# Mutating an antibody against a TIGR02301 family protein

The antibody Fv covers a patch of short helices and connecting loops on a TIGR02301 family protein from Chromatiaceae, a surface that mixes acidic, basic and aromatic side chains. All structures and binding effects here are model predictions, so experiments might show something different.

Target: MRRIGLAAGLLLAAALAQAEPLDEQTGQLLVNAVEAAYALDLFNSRCRSDQSGRRTDNLNKELVSRFRMTVLDVQDDLFPEGYYRDAQARMQRDFLARLRAMGGCDGAKQARLRDELTRRYDTAMGEIAARP

Starting Fv: VH: EVKLHQSGAELVNPGASVKISCKAPGYSSTKNSMEWVKQRPGHGLEWIGEILLGSGETNYNEKFKDKATFTADTSSNTAYMQLSSLTSDDSAVYYCAKGRAQYWGQGTTVTVSS VL: DIELTQSPSSMYASLGERVTITCKASQDIKYELNWFQQKPGKSPKTLIYHSAISQDGVPSRFSGSGSGQDYSLIISSLEFEDMGIYYCLQTYDFPYTFGGGTKLELK

Predicted structure:
């Protein structure tokens, strides 16, 4: 007589139900897109007298449509600062330091910085649109 | 849903201070700030300010900078608001909120006796 | 400070009626506007954030719209439990500020 007793008391530990974060790859894409939009908008504001914020606004519409998240939600939830105003302050600080190192707006134009920032933004938007 | 739990009602004397708490669940470490709001009948709602639970950094509405003091205990995910030099004008319901006012606590009634 | 002018301040409506409440900001607030409901003796419940995004668990009859300075909350078909006071709140700039409220009552 052999006892093969697997008393599988499946305790359904109620996982504390919280919204799972996006998978890590998608989360990184959203962070990259927000940074790309911010940098291009800041270049246009500082060096081209264009304070529209159009790239961030366009990204925001895509994020709301596809993920039900705003750009501010991404900054609050997915950026290491954990707070949108600190994330924005860091992005601004990093961009302005880069601009200064290039010799200001004139140096950045000679280095074709706007073309680089535009490519980053367009690539990021394409990667978001390609997500299933 | 983020559930915010506030400390209970307070009955206090004029000139005293009171400290109320708001605890967020530990899994809500995103949306780092905790916000405070005052509601009185006939005066609507007023944003008092916010505190960042991780860093303790604060942003006050200028109207309340000499009335309210925010502190936080990061280990318990709890924010505190102290109201000082209480007068009858401070009698109100005080709410905490999170996520740019997406989530609200149940409120804490403060009554300043005469 | 950004001022929010909410209209109407009070209204009566019948069950099943479409209700529209408006909120006008003193400047462009770039969709950073929430709508919340408060029933007597209860805490606020946010219905809509960022102008048009419904919070989880909010009935589909509630919707928000607007841009720039002009925003609306719409209840497509009023139900008995919708009585209460509705507020708008801007979260564009410090200090955050509230509308004066709209008291919604059944006829």
């Amino acid at each position: 007589m052999r006892r093969i007793g697997l008393a599988a008391g499946l305790l359904l530990a109620a996982a504390l139900a919280q919204a799972e974060p996006l998978d890590e790859q998608t989360g990184q894409l959203l962070v990259n897109a927000v940074e790309a939009a911010y940098a291009l908008d800041l270049f246009n504001s500082r060096c081209r007298s264009d304070q529209s914020g159009r790239r961030t606004d366009n990204l925001n519409k895509e994020l709301v449509s596809r993920f039900r998240m705003t750009v501010l939600d991404v900054q609050d939830d997915l950026f290491p600062e954990g707070y949108y105003r600190d994330a924005q302050a860091r992005m601004q600080r990093d961009f302005l330091a880069r601009l200064r190192a290039m010799g200001g707006c004139d140096g950045a134009k000679q280095a074709r910085l706007r073309d680089e920032l535009t490519r980053r933004y367009d690539t990021a938007m394409g990667e978001i649109a390609a997500r299933p | 849903e983020v559930k915010l739990h506030q400390s209970g009602a307070e009955l206090v004397n004029p000139g005293a201070s009171v400290k109320i708490s708001c605890k967020a669940p530990g899994y809500s470490s995103t949306k780092n700030s905790m916000e405070w709001v005052k509601q009185r009948p006939g005066h609507g709602l007023e944003w008092i300010g916010e505190i960042l639970l991780g860093s303790g950094e604060t942003n006050y509405n200028e109207k309340f900078k000499d009335k309210a003091t925010f502190t936080a205990d990061t280990s318990s995910n709890t924010a505190y608001m102290q109201l000082s030099s209480l007068t009858s004008d401070d009698s109100a319901v005080y709410y905490c909120a999170k996520g740019r006012a997406q989530y609200w606590g149940q409120g804490t009634t403060v009554t300043v006796s005469s | 400070d950004i001022e929010l002018t909410q209209s109407p301040s009070s209204m009566y409506a019948s069950l099943g009626e479409r209700v529209t409440i408006t909120c006008k900001a003193s400047q462009d607030i770039k969709y950073e506007l929430n709508w919340f409901q408060q029933k007597p003796g209860k805490s606020p419940k946010t219905l809509i954030y960022h102008s048009a995004i419904s919070q989880d668990g909010v009935p589909s009859r509630f919707s928000g719209s607007g841009s720039g300075q002009d925003y609306s909350l719409i209840i497509s078909s009023l139900e008995f439990e919708d009585m209460g006071i509705y507020y708008c709140l801007q979260t564009y700039d410090f200090p955050y500020t509230f509308g004066g409220g709209t008291k919604l009552e059944l006829k």

The heavy chain (HC) faces target D73, D76 and D77 and a loop bearing G82 and Y83. The light chain (LC) reaches from target N60 and V64 across T70 and L72 to Y84 and R85. Each chain is numbered sequentially, and each design is compared with the parent, the best design so far.

## 1. HC K31M

HC K31M is expected to reduce affinity sharply. In CDR-H1, the lysine forms salt bridges with target D73 and D77. Methionine has similar length but no charge, which probably explains why the variant finds no reliable binding position.

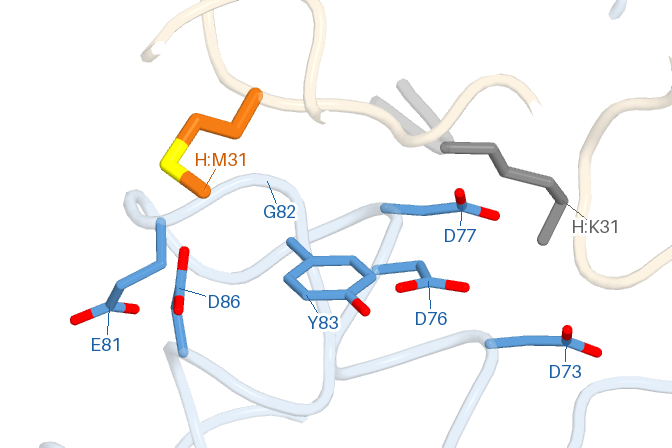
HC K31M near target D73, D76 and D77, with the old side chain gray, the new one orange and target residues blue. These views use one predicted model apiece and draw its polar contacts as dashes; a bond that most other predictions lack is treated as absent in the text.

## 2. HC L52F

With HC L52F, the Fv is predicted to bind far more weakly. This CDR-H2 leucine rests against target Y83. Aromatic rings can stack, but no convincing complex emerges, suggesting too little room for phenylalanine.

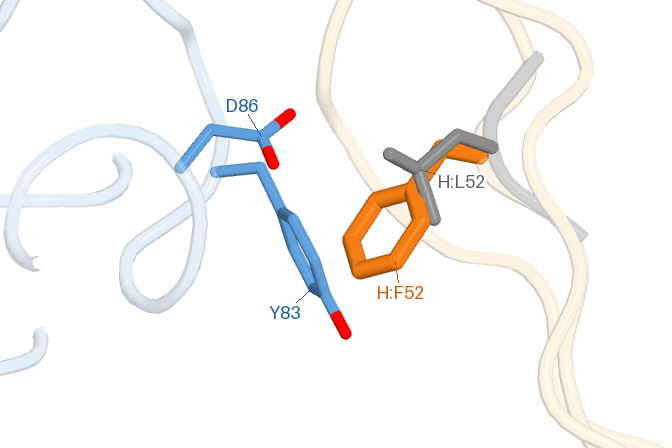
HC L52F beside target Y83 and D86.

## 3. LC F94W

A large loss of affinity is expected from LC F94W. The phenylalanine in CDR-L3 lies against target R85, a pairing that can favor a ring beside a positive charge. Tryptophan leaves the binding mode uncertain, perhaps because its larger ring fits poorly.

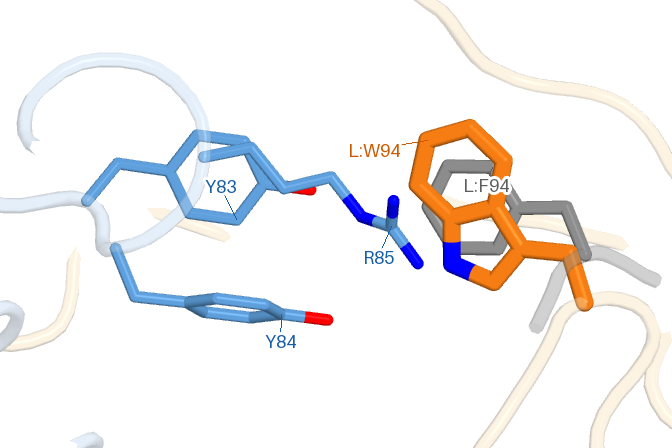
LC F94W with target Y83, Y84 and R85.

## 4. HC S33D/LC Y96A

The pair HC S33D/LC Y96A is predicted to bind much more weakly. HC S33 contacts target Y83, while LC Y96 hydrogen-bonds to target Y84. The variant cannot be placed reliably; a charge against one ring or a cavity beside the other could be responsible.

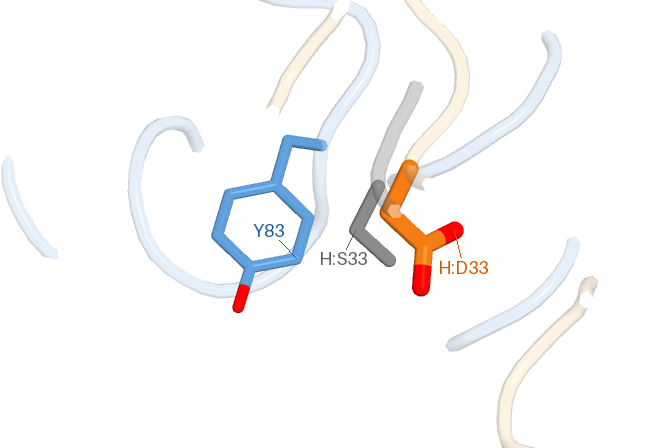
HC S33D next to target Y83.

## 5. LC Y96F

LC Y96F is expected to leave affinity about the same. Removing the CDR-L3 hydroxyl ends the hydrogen bond to target Y84, which the ring now only grazes. That bond seems dispensable, although a new one from LC K30 to the backbone of target S52 may compensate. The starting Fv remains the parent.

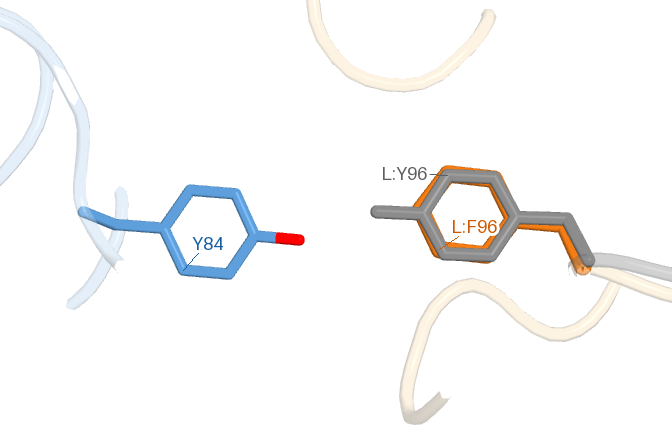
LC Y96F next to target Y84.

## 6. HC L52V

HC L52V is predicted to bind more tightly and becomes the parent. Valine keeps the contact with target Y83, while HC N32 gains a hydrogen bond to the target G82 backbone and LC K30 a salt bridge with target D57. Taken with the phenylalanine result, this suggests that a smaller side chain lets the Fv settle closer.

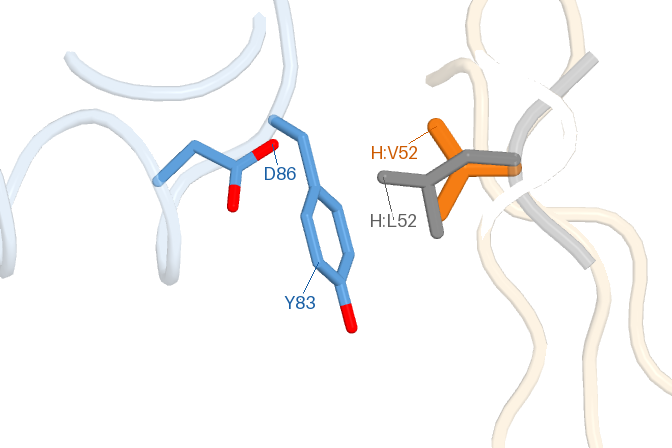
HC L52V beside target Y83 and D86.

## 7. LC A52V

LC A52V is expected to enhance affinity and is carried forward. The CDR-L2 alanine makes no lasting contact, whereas valine just reaches target V64. Elsewhere, HC N32 now nestles against target G82. The added hydrophobic contact is too light to explain the gain convincingly.

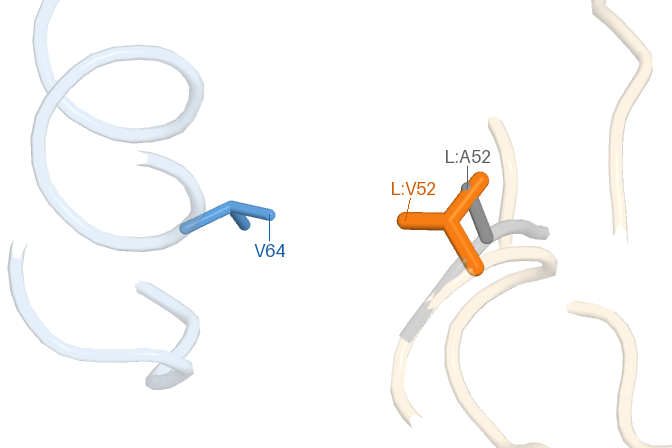
LC A52V near target V64.

## 8. HC N32D/LC Y49L

Much weaker binding is predicted for HC N32D/LC Y49L. HC residue 32 loses its backbone hydrogen bond and close fit with target G82. In the LC framework, leucine gives up the tyrosine's hydrogen bond and packing with target D73. The Fv shifts, gaining LC contacts but breaking the salt bridge from HC K31 to target D73. Either mutation could drive the loss.

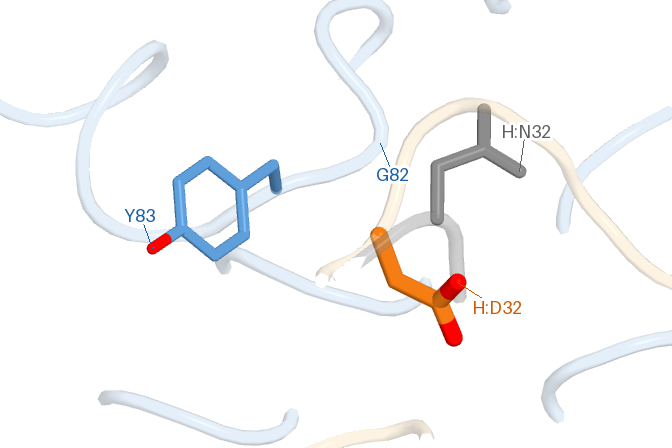
HC N32D with target G82 and Y83.

## 9. HC N32T/LC F94D

HC N32T/LC F94D is expected to reduce affinity greatly. The parent residues contact target G82 and R85, respectively. An aspartate could pair with that arginine, yet no dependable complex results, and this design alone cannot separate the two effects.

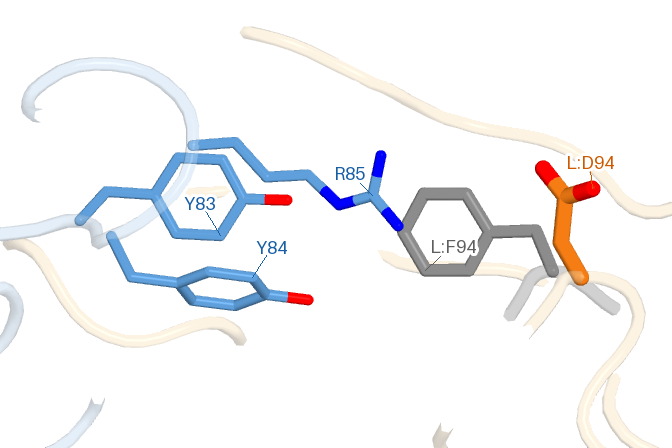
LC F94D among target Y83, Y84 and R85.

## 10. LC F94D

On its own, LC F94D is predicted to bind more weakly. Aspartate does form a salt bridge with target R85, but the Fv moves, and HC N32 and S33 lose their packing with target G82 and Y83. The phenyl ring apparently seats the Fv better than a charge does. The steeper loss in design 9 suggests that HC N32T adds a cost there.

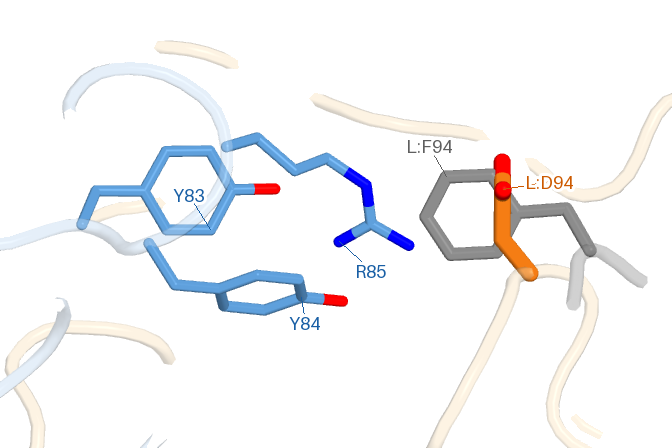
LC F94D shown with target Y83, Y84 and R85.

## 11. HC E57K/HC Q102E

For HC E57K/HC Q102E, the prediction is far weaker binding. In CDR-H2, lysine turns a like-charge pairing with target D86 into a salt bridge. In CDR-H3, glutamate puts a negative charge near target D73, which glutamine only brushed. Repulsion there may outweigh the new bridge, but neither mutation is tested alone.

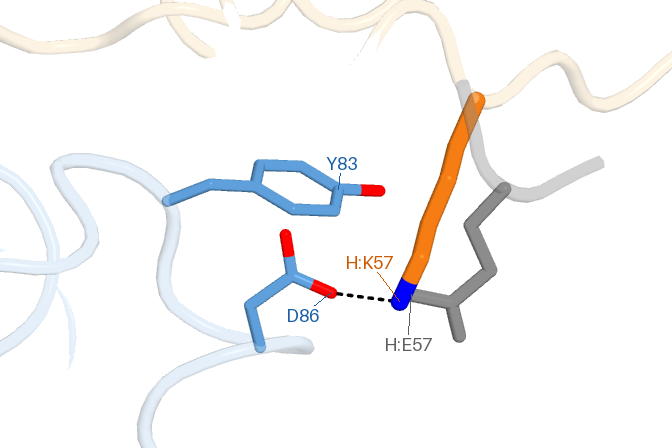
HC E57K near target Y83 and D86.

## 12. LC Y31G/LC E32Y

Together, LC Y31G/LC E32Y are expected to enhance affinity, and both enter the parent. In CDR-L1, glycine gives up a glancing contact with target K61. The new tyrosine covers target T70 and L72, where the parent's glutamate only skimmed L72. LC K30 also packs against target D57, although some HC packing is lost. A ring plausibly suits this uncharged patch better than an acid, but the gain belongs to the pair.

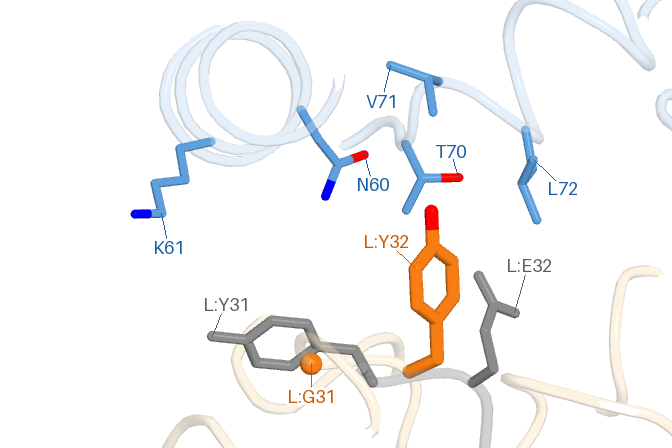
LC Y31G and LC E32Y with target K61, T70 and L72.

## 13. LC Y49H

LC Y49H is predicted to bind more weakly. Histidine preserves the hydrogen bond to target D73 but loses the tyrosine's packing against T70 and D73. New contacts through HC K31 do not rescue it, so the hydrogen bond alone seems insufficient.

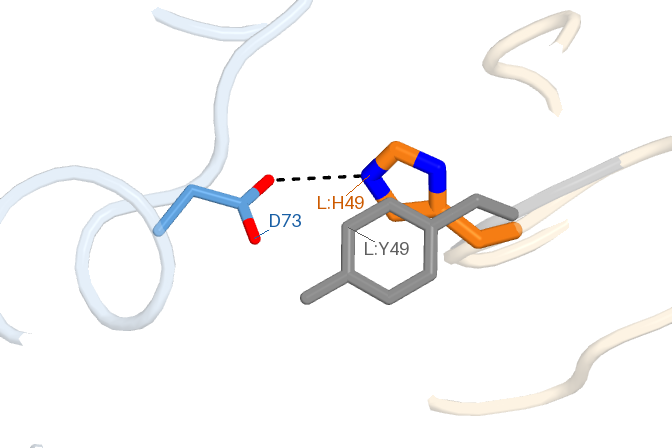
LC Y49H beside target D73.

## 14. HC R100S

Affinity is expected to fall steeply with HC R100S. The CDR-H3 arginine lies along target L72 and forms salt bridges with D73 and D76. Serine has neither the reach nor the charge, a likely reason that no trustworthy binding position remains.

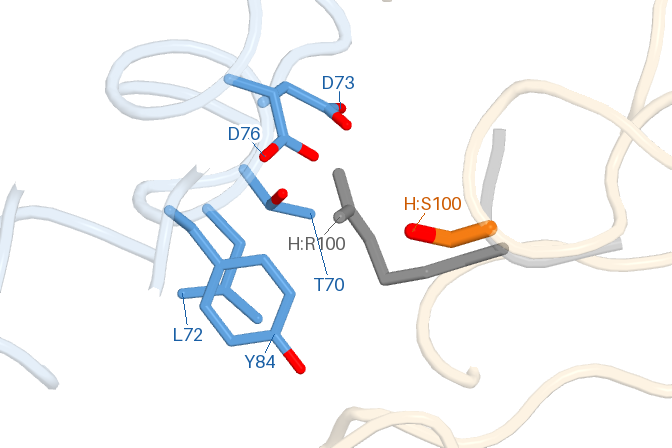
HC R100S with target L72, D73 and D76.

## 15. HC T30S

HC T30S is predicted to bind about as tightly as the parent and is not retained. This CDR-H1 threonine has no persistent target contact, while serine rests against target D77. An extra contact need not add predicted affinity.

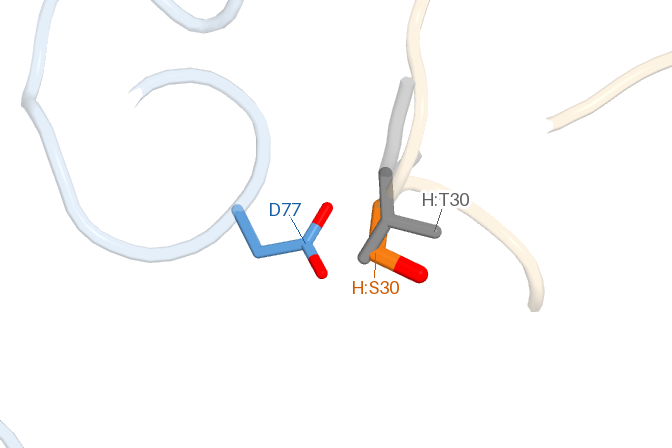
HC T30S near target D77.

## 16. HC V52Y/LC Y49W

The combination HC V52Y/LC Y49W is expected to reduce affinity considerably. The HC tyrosine still contacts target Y83, and the LC tryptophan covers target T70 and D73 but lacks the hydrogen bond. HC E50 also loses its packing with target Y83. Crowding at HC 52 would fit design 2, though the LC mutation may contribute.

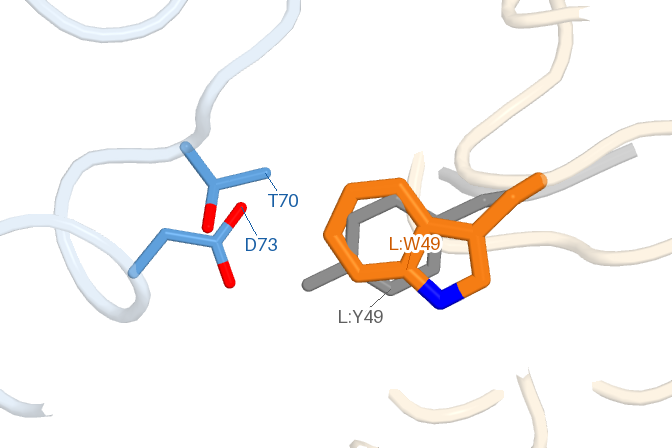
LC Y49W against target T70 and D73.

## What the predictions favor

The best Fv is design 12, carrying HC L52V and LC A52V/Y31G/E32Y. It is predicted to bind far more tightly than the starting Fv, with a confidently modelled interface.

Final Fv: VH: EVKLHQSGAELVNPGASVKISCKAPGYSSTKNSMEWVKQRPGHGLEWIGEIVLGSGETNYNEKFKDKATFTADTSSNTAYMQLSSLTSDDSAVYYCAKGRAQYWGQGTTVTVSS VL: DIELTQSPSSMYASLGERVTITCKASQDIKGYLNWFQQKPGKSPKTLIYHSVISQDGVPSRFSGSGSGQDYSLIISSLEFEDMGIYYCLQTYDFPYTFGGGTKLELK

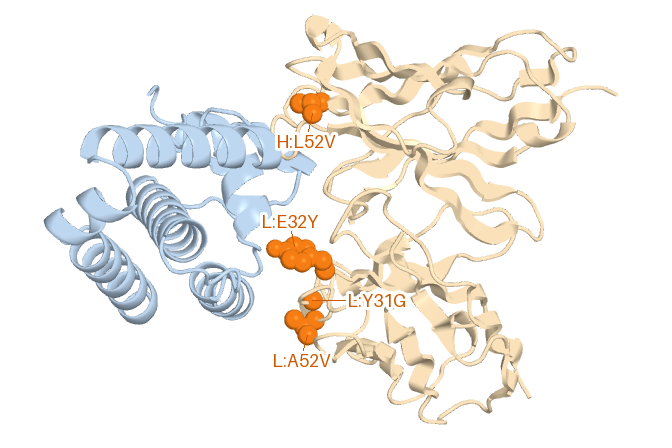
The final complex, with the target pale blue, the Fv pale orange and side chains that differ from the start as orange spheres.

The predictions favor positive charge toward the target's acidic patch. HC R100 bridges target D73 and D76, and HC K31 matters in the starting Fv, although its bridges are not among the final contacts. Around target G82 and Y83, they favor compact valine at HC 52, alongside HC N32, S33 and E50.

On the LC, the favored residues are tyrosine at 49 for packing and hydrogen bonding, tyrosine at 32 (with glycine at 31) over target T70 and L72, valine at 52, and phenylalanine at 94 against target R85. The LC Y96 hydroxyl and HC T30 methyl appear optional.

The changes to avoid are removing those positive HC charges, putting a ring at HC 52, replacing LC Y49 or F94 and, less certainly, altering HC N32 or adding an acid near target D73.